The starting design, a 113-residue nanobody, had no reliably modelled position on its target, a carboxypeptidase regulatory-like domain-containing protein from Flavobacteriaceae.

Target sequence: MRQLSFLLILAVICSCNKNNNDDGAIFCTEEFVYGLQVTVRDANTSAVLTAGEVTVTVTDGNYSETLEFFDTVFLGAGERAGNYIITISGSNYQTFNSNTVTVSRTEDDCHVITEVLAFTVQPN

Starting nanobody: QVQLQESGGGLVQAGGSLRLSCAASGNIRRFNYMGWYRQAPGKEREFVAAIYTYAPPTYADSVKGRFTISRDNAKNTVYLQMNSLKPEDTAVYYCASDAFDYWGQGTQVTVSS

Predicted structure:
């Protein structure tokens, strides 16, 4: 057992990679991976909308998170697999709700697979 | 990496129908979004319709009830069925994906009155 990213600190659960092949360890990169990357645009103008214009909230059962805006995208579900409903709202926009978006983990269980999403929202 | 190719445009009389296609090639398994946009001469590009993996399709108010967007995942192709066409639907129609990182080259639709 090998090393080990912070996922291997949770070694009660699983193994991740660091060493050569003789001890069979799986090593995770220490990269932090967001599970959701969401671009939001105005449906009429195609303009990219920001946190000043819309709020993007995700839920997975009792779990709730407001995505953080960075540059041109909303980010969240960091290293968190789950089944998310995405809600986009703003004072000048009709509320938008997605179908379920499943964020899965990689086969080696080291990281999530980022769901890269784009939605348009209808102005009022 | 990804290429989009529109087809199906042409000349049609008002009240007629056309079906546009947007064929995608390359690494498209991750797409959650395909949209149609149009641009008439002297006008800004405007939204027409969008189809999502994870949401119902959406339409511009000007085309609701007349246009239908659909997808054939086996062919990696998105369609825009345009019915009850009007002269103001005349434009170059573009498809786009992945938050507008990829655009097609456009297909001309001309609706004569």
């Amino acid at each position: 057992m090998r090393q080990l990213s912070f996922l291997l600190i949770l070694a009660v659960i699983c193994s991740c990679n660091k060493n050569n092949n003789d001890d069979g360890a799986i090593f995770c990169t220490e990269e932090f991976v967001y599970g959701l990357q969401v671009t939001v645009r105005d449906a009429n103008t195609s303009a990219v909308l920001t946190a000043g214009e819309v709020t993007v909230t995700v839920t997975d059962g009792n779990y709730s998170e407001t995505l953080e805006f960075f540059d041109t995208v909303f980010l969240g579900a960091g290293e968190r697999a789950g089944n998310y409903i995405i809600t986009i709202s703003g004072s000048n926009y009709q509320t938008f709700n997605s179908n379920t978006v499943t964020v899965s983990r990689t086969e080696d269980d080291c990281h999530v697979i980022t769901e890269v999403l784009a939605f348009t929202v209808q102005p009022n | 990496q990804v290429q989009l190719q529109e087809s199906g445009g042409g000349l049609v009389q008002a009240g007629g129908s056309l079906r546009l296609s947007c064929a995608a090639s390359g690494n498209i398994r991750r797409f959650n979004y395909m949209g149609w946009y149009r641009q008439a001469p002297g006008k800004e590009r405007e939204f027409v319709a969008a189809i999502y993996t994870y949401a119902p399709p959406t339409y511009a108010d000007s085309v609701k009830g007349r246009f239908t967007i659909s997808r054939d995942n086996a062919k990696n192709t998105v369609y825009l069925q345009m019915n009850s066409l009007k002269p103001e639907d005349t434009a170059v129609y573009y498809c786009a994906s992945d938050a507008f990182d990829y655009w097609g080259q456009g297909t001309q639709v001309t609706v004569s009155s």

All structures and outcomes here are model predictions, untested by experiment. Numbering runs sequentially along each chain rather than by an antibody scheme, and every edit is to the binder.

The first mutant carried p.Arg30Ser in CDR1, and neither it nor the starting design was predicted to be the better binder. Neither had a dependable pose, so I could infer only that the long, positive side chain contributed little at this stage. Arg30 was kept.

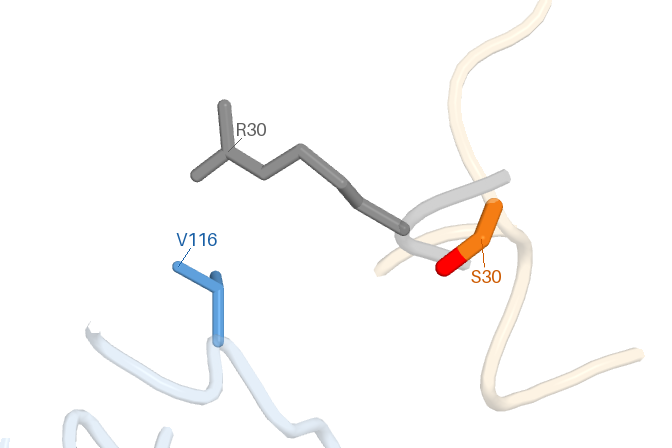
The p.Arg30Ser edit, with the old side chain in gray, the new one in orange and target Val116 in blue. Here and below, any dashes link polar atoms that lie close in one sampled model; some don't hold up in repeat predictions, and the text doesn't count them.

When p.Asn32Trp, p.Tyr59His and p.Phe100Thr were introduced together, predicted binding weakened. They added a bulky indole to CDR1, put a smaller ring in CDR2 and removed one from CDR3. The binder remained unplaced, leaving no contacts to explain the loss.

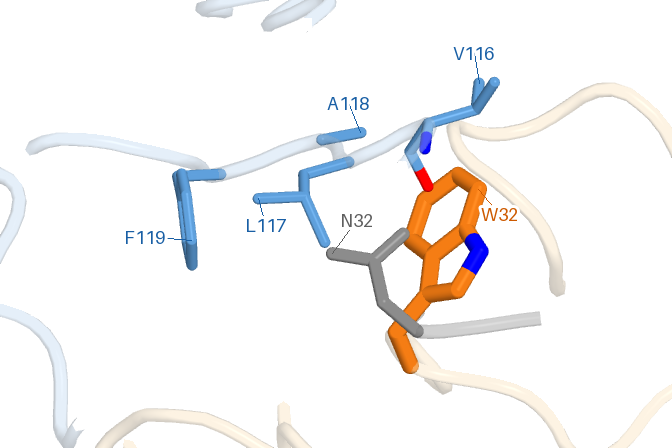
The p.Asn32Trp edit with target Val116, Leu117, Ala118 and Phe119.

The combined effect of p.Arg30Gln, p.Tyr59Val and p.Phe100Tyr was to reduce modelled binding relative to the start. CDR1 lost a charge, CDR2 lost an aromatic ring and CDR3 gained a hydroxyl, but without a trustworthy pose I could not say which mattered.

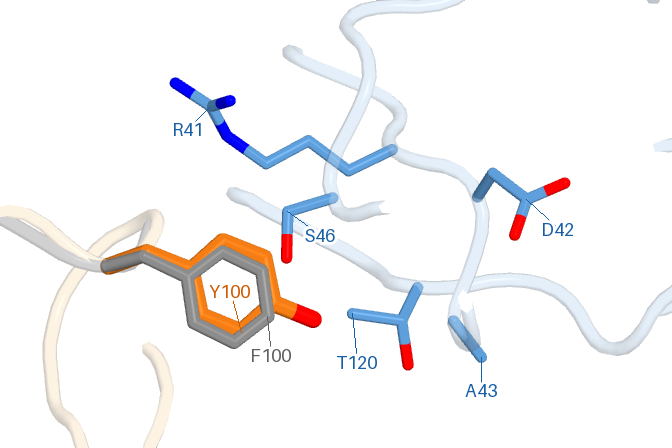
The p.Phe100Tyr edit with target Arg41, Ala43, Ser46 and Thr120, the old binder overlaid on the new pose.

With p.Asn32Asp, p.Tyr54Arg and p.Ala55Arg, the nanobody was predicted to bind worse. Beside an acid in CDR1, this placed adjacent positive charges in CDR2, where a ring and a methyl group had been. The docking stayed uncertain.

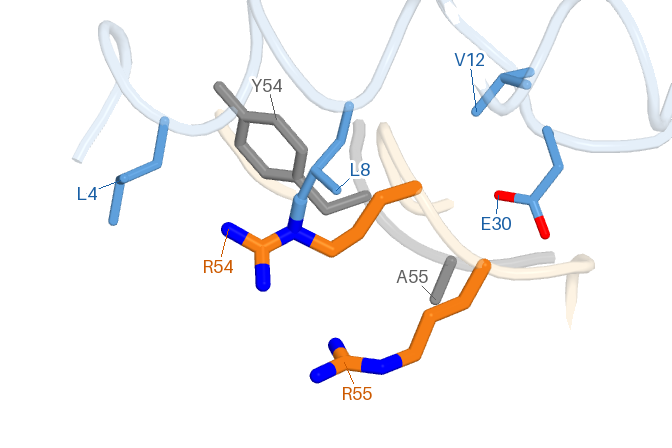
The p.Tyr54Arg and p.Ala55Arg edits with target Leu4, Leu8, Val12 and Glu30, the old binder overlaid on the new pose.

In the mutant combining p.Ala55Phe, p.Tyr59His and p.Phe100Asp, the computed interaction was weakened. CDR2 gained one ring and had another replaced by imidazole, while CDR3 traded a ring for a carboxylate. Again, no settled pose offered an explanation.

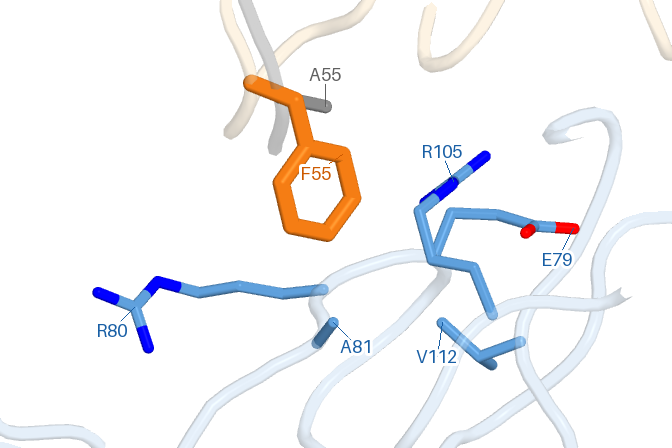
The p.Ala55Phe edit with target Glu79, Arg80, Ala81, Arg105 and Val112, the old binder overlaid on the new pose.

Between the starting design and the p.Ala55Ile mutant, the better predicted binder was the starting design. Although neither docked convincingly, this single edit suggested that a larger, branched hydrophobe did not suit this CDR2 position.

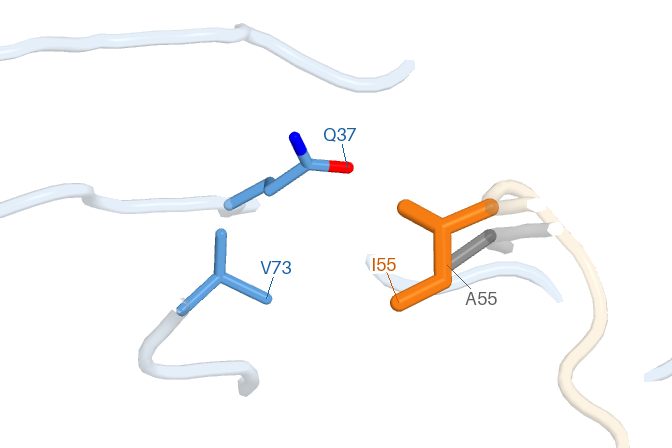
The p.Ala55Ile edit with target Gln37 and Val73, the old binder overlaid on the new pose.

When p.Asn32Asp was introduced alone, predicted binding stayed about the same. Exchanging the CDR1 amide for a similarly sized acid left the pose unresolved, and the edit was not kept. Its neutrality pointed toward the two arginine edits as the likelier trouble in the earlier combination.

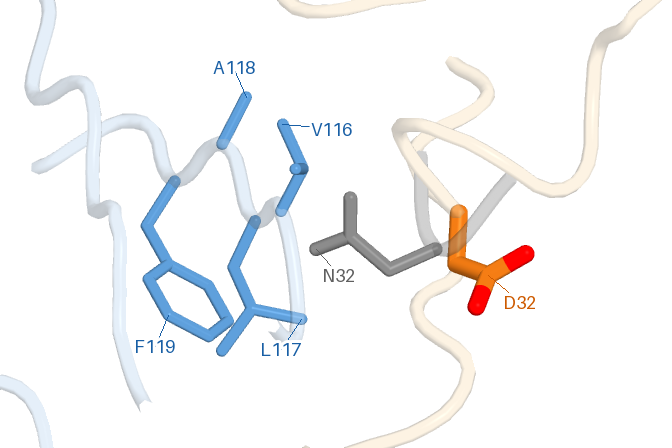
The p.Asn32Asp edit with target Val116, Leu117, Ala118 and Phe119.

What p.Ala55Val did to modelled binding was reduce it. Valine, like isoleucine, branches at the beta carbon and restricts the backbone. With no reliable contacts to inspect, my inference was simply that binder position 55 preferred something small, which also fitted the mutants carrying arginine and phenylalanine there.

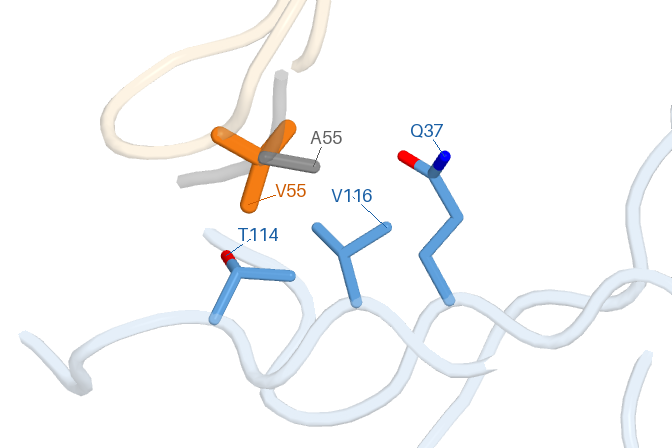
The p.Ala55Val edit with target Gln37, Thr114 and Val116, the old binder overlaid on the new pose.

With p.Tyr52His and p.Phe100His, the nanobody was expected to bind worse than the start. Aromatic residues in CDR2 and CDR3 both became smaller, more polar imidazoles, and the placement remained too doubtful to reveal why that hurt.

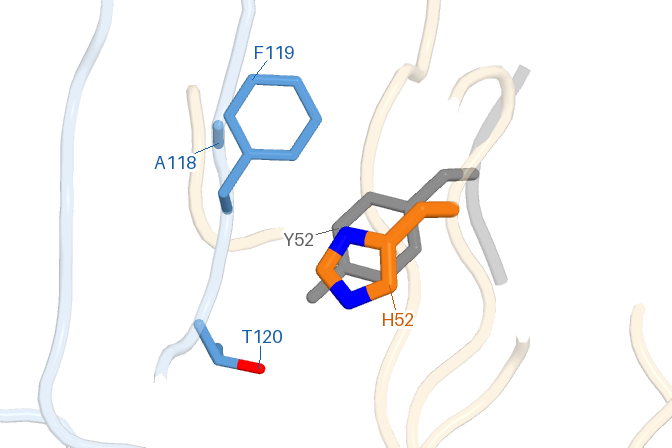
The p.Tyr52His edit with target Ala118, Phe119 and Thr120.

In the p.Pro56Ser mutant, the predicted interaction was strengthened, making it the best design so far. The nanobody now took up a defined pose, against the target strand running through Leu117 to Thr120 and its neighbours. Ser56 itself, in CDR2, only grazed target Asn99, hardly enough to explain the gain. More plausibly, removing the proline ring freed the loop, letting binder Tyr54 form its main-chain hydrogen bond with the backbone of Asn99.

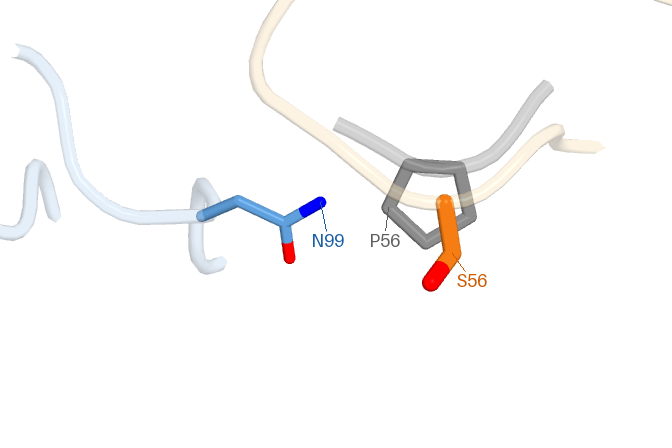
The p.Pro56Ser edit with target Asn99.

Between that Ser56 design and its p.Phe100Glu mutant, neither was the better predicted binder. Phe100 in CDR3 had rested against target Arg41 and Ser46. Glutamate still lay against Arg41 and formed a salt bridge with it, but lost Ser46. The ion pair may only have repaid the lost packing and the cost of desolvating a charge. Phe100 stayed.

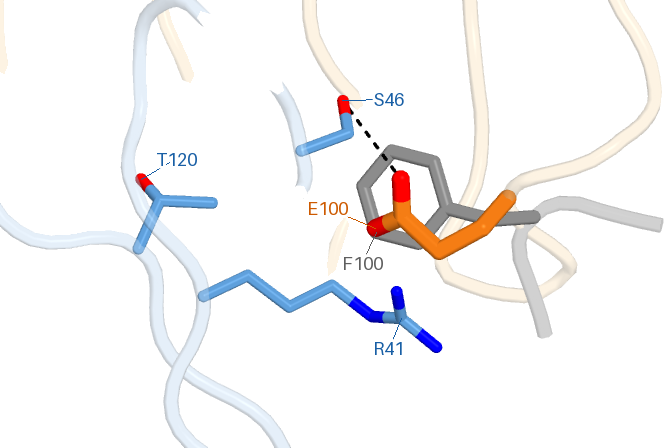
The p.Phe100Glu edit with target Arg41, Ser46 and Thr120.

When p.Tyr54Leu was introduced into the Ser56 design, predicted binding weakened. Besides its backbone bond to target Asn99, this CDR2 tyrosine had covered target Val101 and Leu117, and with leucine the pose became uncertain. Leucine is hydrophobic and offers the same backbone groups, so I suspected that the broad, flat ring was needed to span that patch and steady the loop.

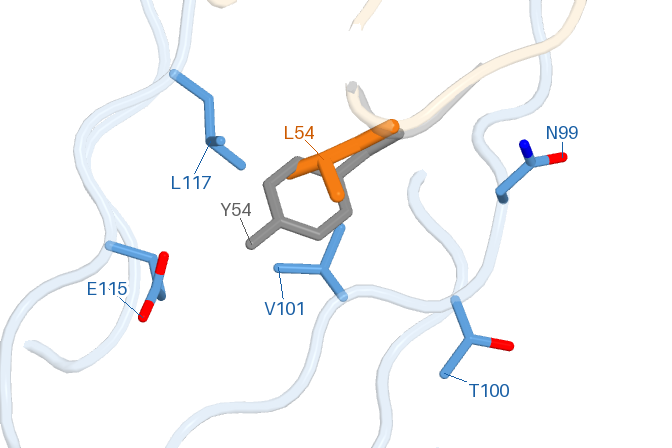
The p.Tyr54Leu edit with target Asn99, Thr100, Val101, Glu115 and Leu117.

The joint effect of p.Tyr33Glu and p.Asp98Gly was to improve modelled binding, and both joined Ser56 in the best design so far. In CDR1, Tyr33 had leaned on target Thr120, whereas Glu33 hydrogen-bonded to it and packed against target Ala118. In CDR3, Asp98 had made no lasting contact, while Gly98 brushed target Arg41 and Ala118.

The surroundings shifted too. The binder's framework Phe47 moved from target Gln122 to Thr120, and binder Tyr37 and Tyr52 lost hydrogen bonds to the target's Ala43 backbone and Thr120, respectively. Glutamate may have suited the polar threonine while glycine let CDR3 approach, but neither edit was tested alone.

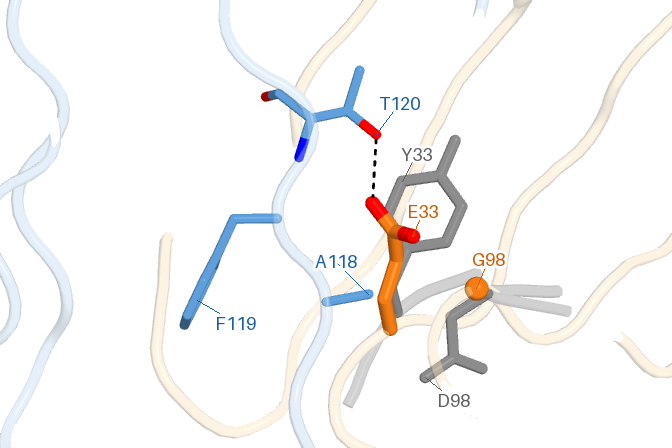
The p.Tyr33Glu and p.Asp98Gly edits with target Ala118, Phe119 and Thr120.

With p.Tyr52Asp, p.Tyr59Thr and p.Ala99Leu added, the nanobody was predicted to bind better, and all three were carried forward. In CDR2, Asp52 kept the tyrosine's contact with target Phe119 but gave up its hydrogen bond to the Thr120 backbone. Tyr59 had only skimmed target Gln122, whereas Thr59 bonded to it through its main chain. In CDR3, Ala99 had lightly touched target Val116, Leu117 and Ala118; Leu99 settled against Ala118, its backbone hydrogen-bonding to target Arg41.

Elsewhere, binder Glu33 picked up packing with target Phe119, and binder Phe100 with target Ser46. Smaller CDR2 side chains and a larger CDR3 hydrophobe may together have seated the binder more snugly, though I could not divide the credit.

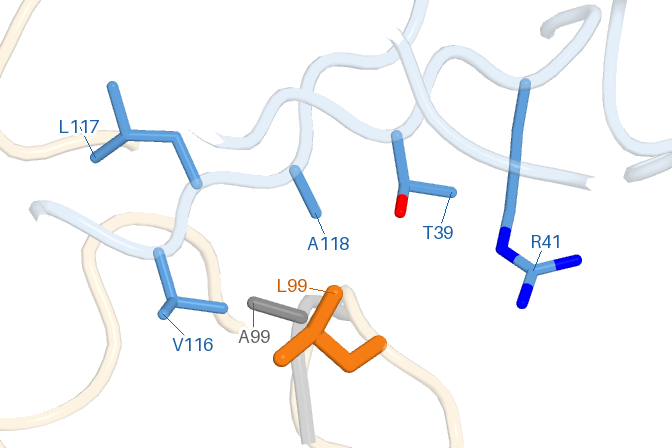
The p.Ala99Leu edit with target Thr39, Arg41, Val116, Leu117 and Ala118.

Between the best design so far and a mutant adding p.Thr53Ser and p.Leu99Gln, the former was by far the better predicted binder. The mutant had no dependable pose. Thr53 in CDR2 had scarcely reached target Asn99, while Leu99 had engaged both Ala118 and Arg41. A polar amide against the alanine's methyl group was the more obvious suspect, but the threonine could have helped shape its loop.

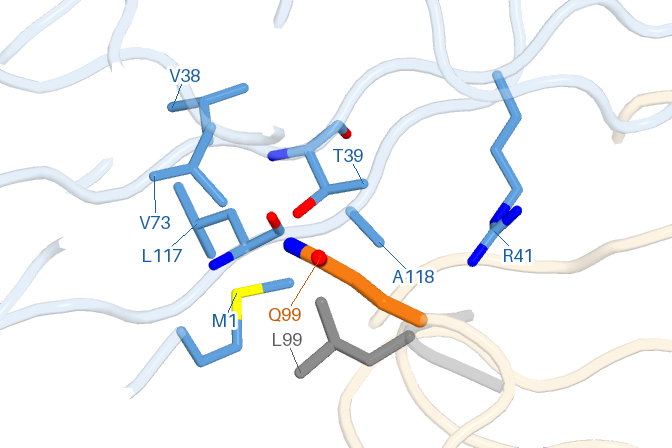
The p.Leu99Gln edit with target Thr39, Arg41, Leu117 and Ala118, the mutant overlaid on the earlier design's pose.

When p.Tyr54Gly, p.Gly98Glu and p.Leu99Phe were introduced instead, predicted binding weakened sharply, and the defined pose was lost. Glycine removed the CDR2 ring that had lain across target Thr100, Val101 and Leu117. In CDR3, Gly98 and Leu99 had both offered their backbones to target Arg41, an arrangement that bulkier side chains might have disturbed. Either loop could have accounted for the loss.

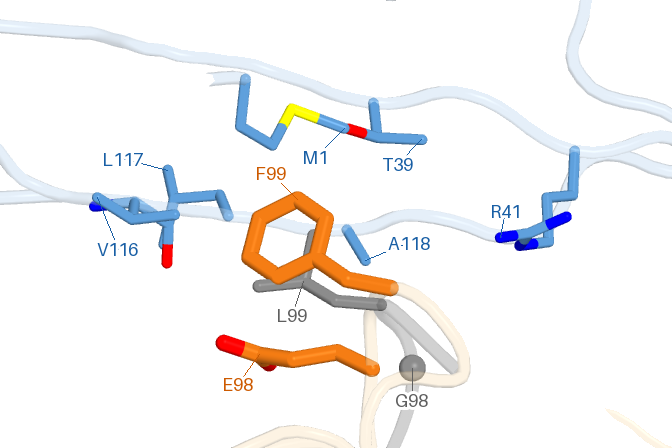
The p.Leu99Phe and p.Gly98Glu edits with target Thr39, Arg41, Val116, Leu117 and Ala118, the mutant overlaid on the earlier design's pose.

The effect of p.Glu33Tyr with p.Phe100Leu was to reduce modelled binding greatly, and the binder could no longer be placed reliably. Glu33 had lain against target Ala118 and Phe119 and hydrogen-bonded to both the backbone and side chain of Thr120, a fit that tyrosine was unlikely to reproduce. Leucine meanwhile removed the ring facing target Arg41 and Ser46. Position 100 had tolerated glutamate, but Tyr33 had also supported a pose in an earlier background, so I could blame neither edit alone.

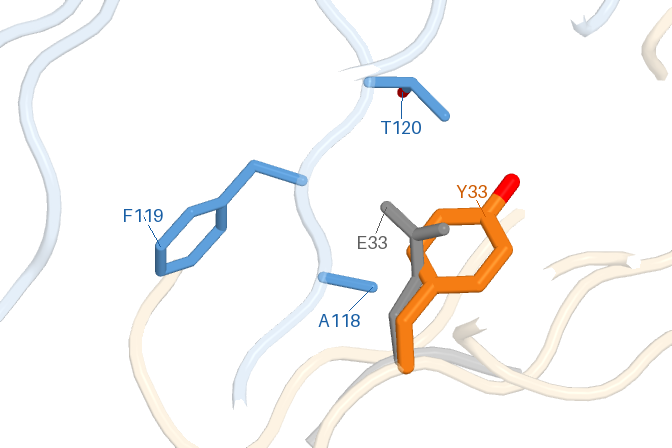
The p.Glu33Tyr edit with target Ala118, Phe119 and Thr120.

The best design overall carried p.Tyr33Glu, p.Tyr52Asp, p.Pro56Ser, p.Tyr59Thr, p.Asp98Gly and p.Ala99Leu. It was predicted to bind far better than the start, although its interface was modelled with only moderate confidence.

Final nanobody: QVQLQESGGGLVQAGGSLRLSCAASGNIRRFNEMGWYRQAPGKEREFVAAIDTYASPTTADSVKGRFTISRDNAKNTVYLQMNSLKPEDTAVYYCASGLFDYWGQGTQVTVSS

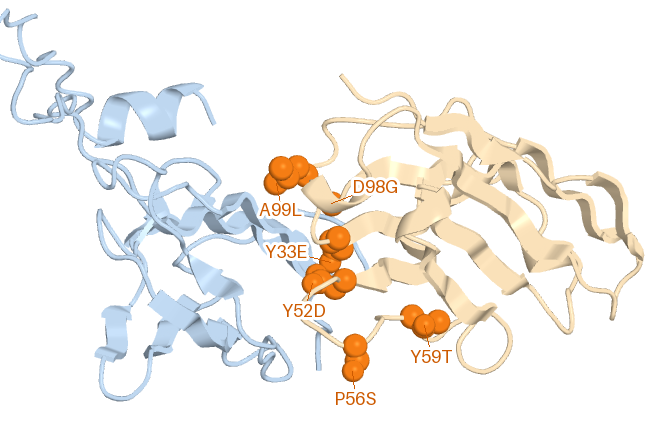
The whole final complex, with the target in pale blue, the binder in pale orange and side chains differing from the start as orange spheres.

The predictions favored a binder centred on the target strand from Leu117 to Thr120, meeting it with polar side chains that both packed and hydrogen-bonded: Asn32, bonded to the target's Ala118 backbone, and Glu33, bonded to Thr120. Around these they favored an aromatic Tyr54 over target Val101 and Leu117, an aliphatic Leu99 on target Ala118, and a compact Gly98 with its backbone toward target Arg41. Binder Phe47, Asp52, Thr58, Thr59 and Phe100 extended the interface, and glutamate served about as well at position 100 when tried alone.

In CDR2, the predictions preferred serine to proline at position 56, the only gain traced to a single edit, and a small residue at 55, where alanine finally rested on target Phe96. They argued against enlarging Ala55 or removing the Tyr54 ring and, on the weaker evidence of combined edits, against giving up Glu33, adding a bulky acid at 98, or making position 99 polar or aromatic.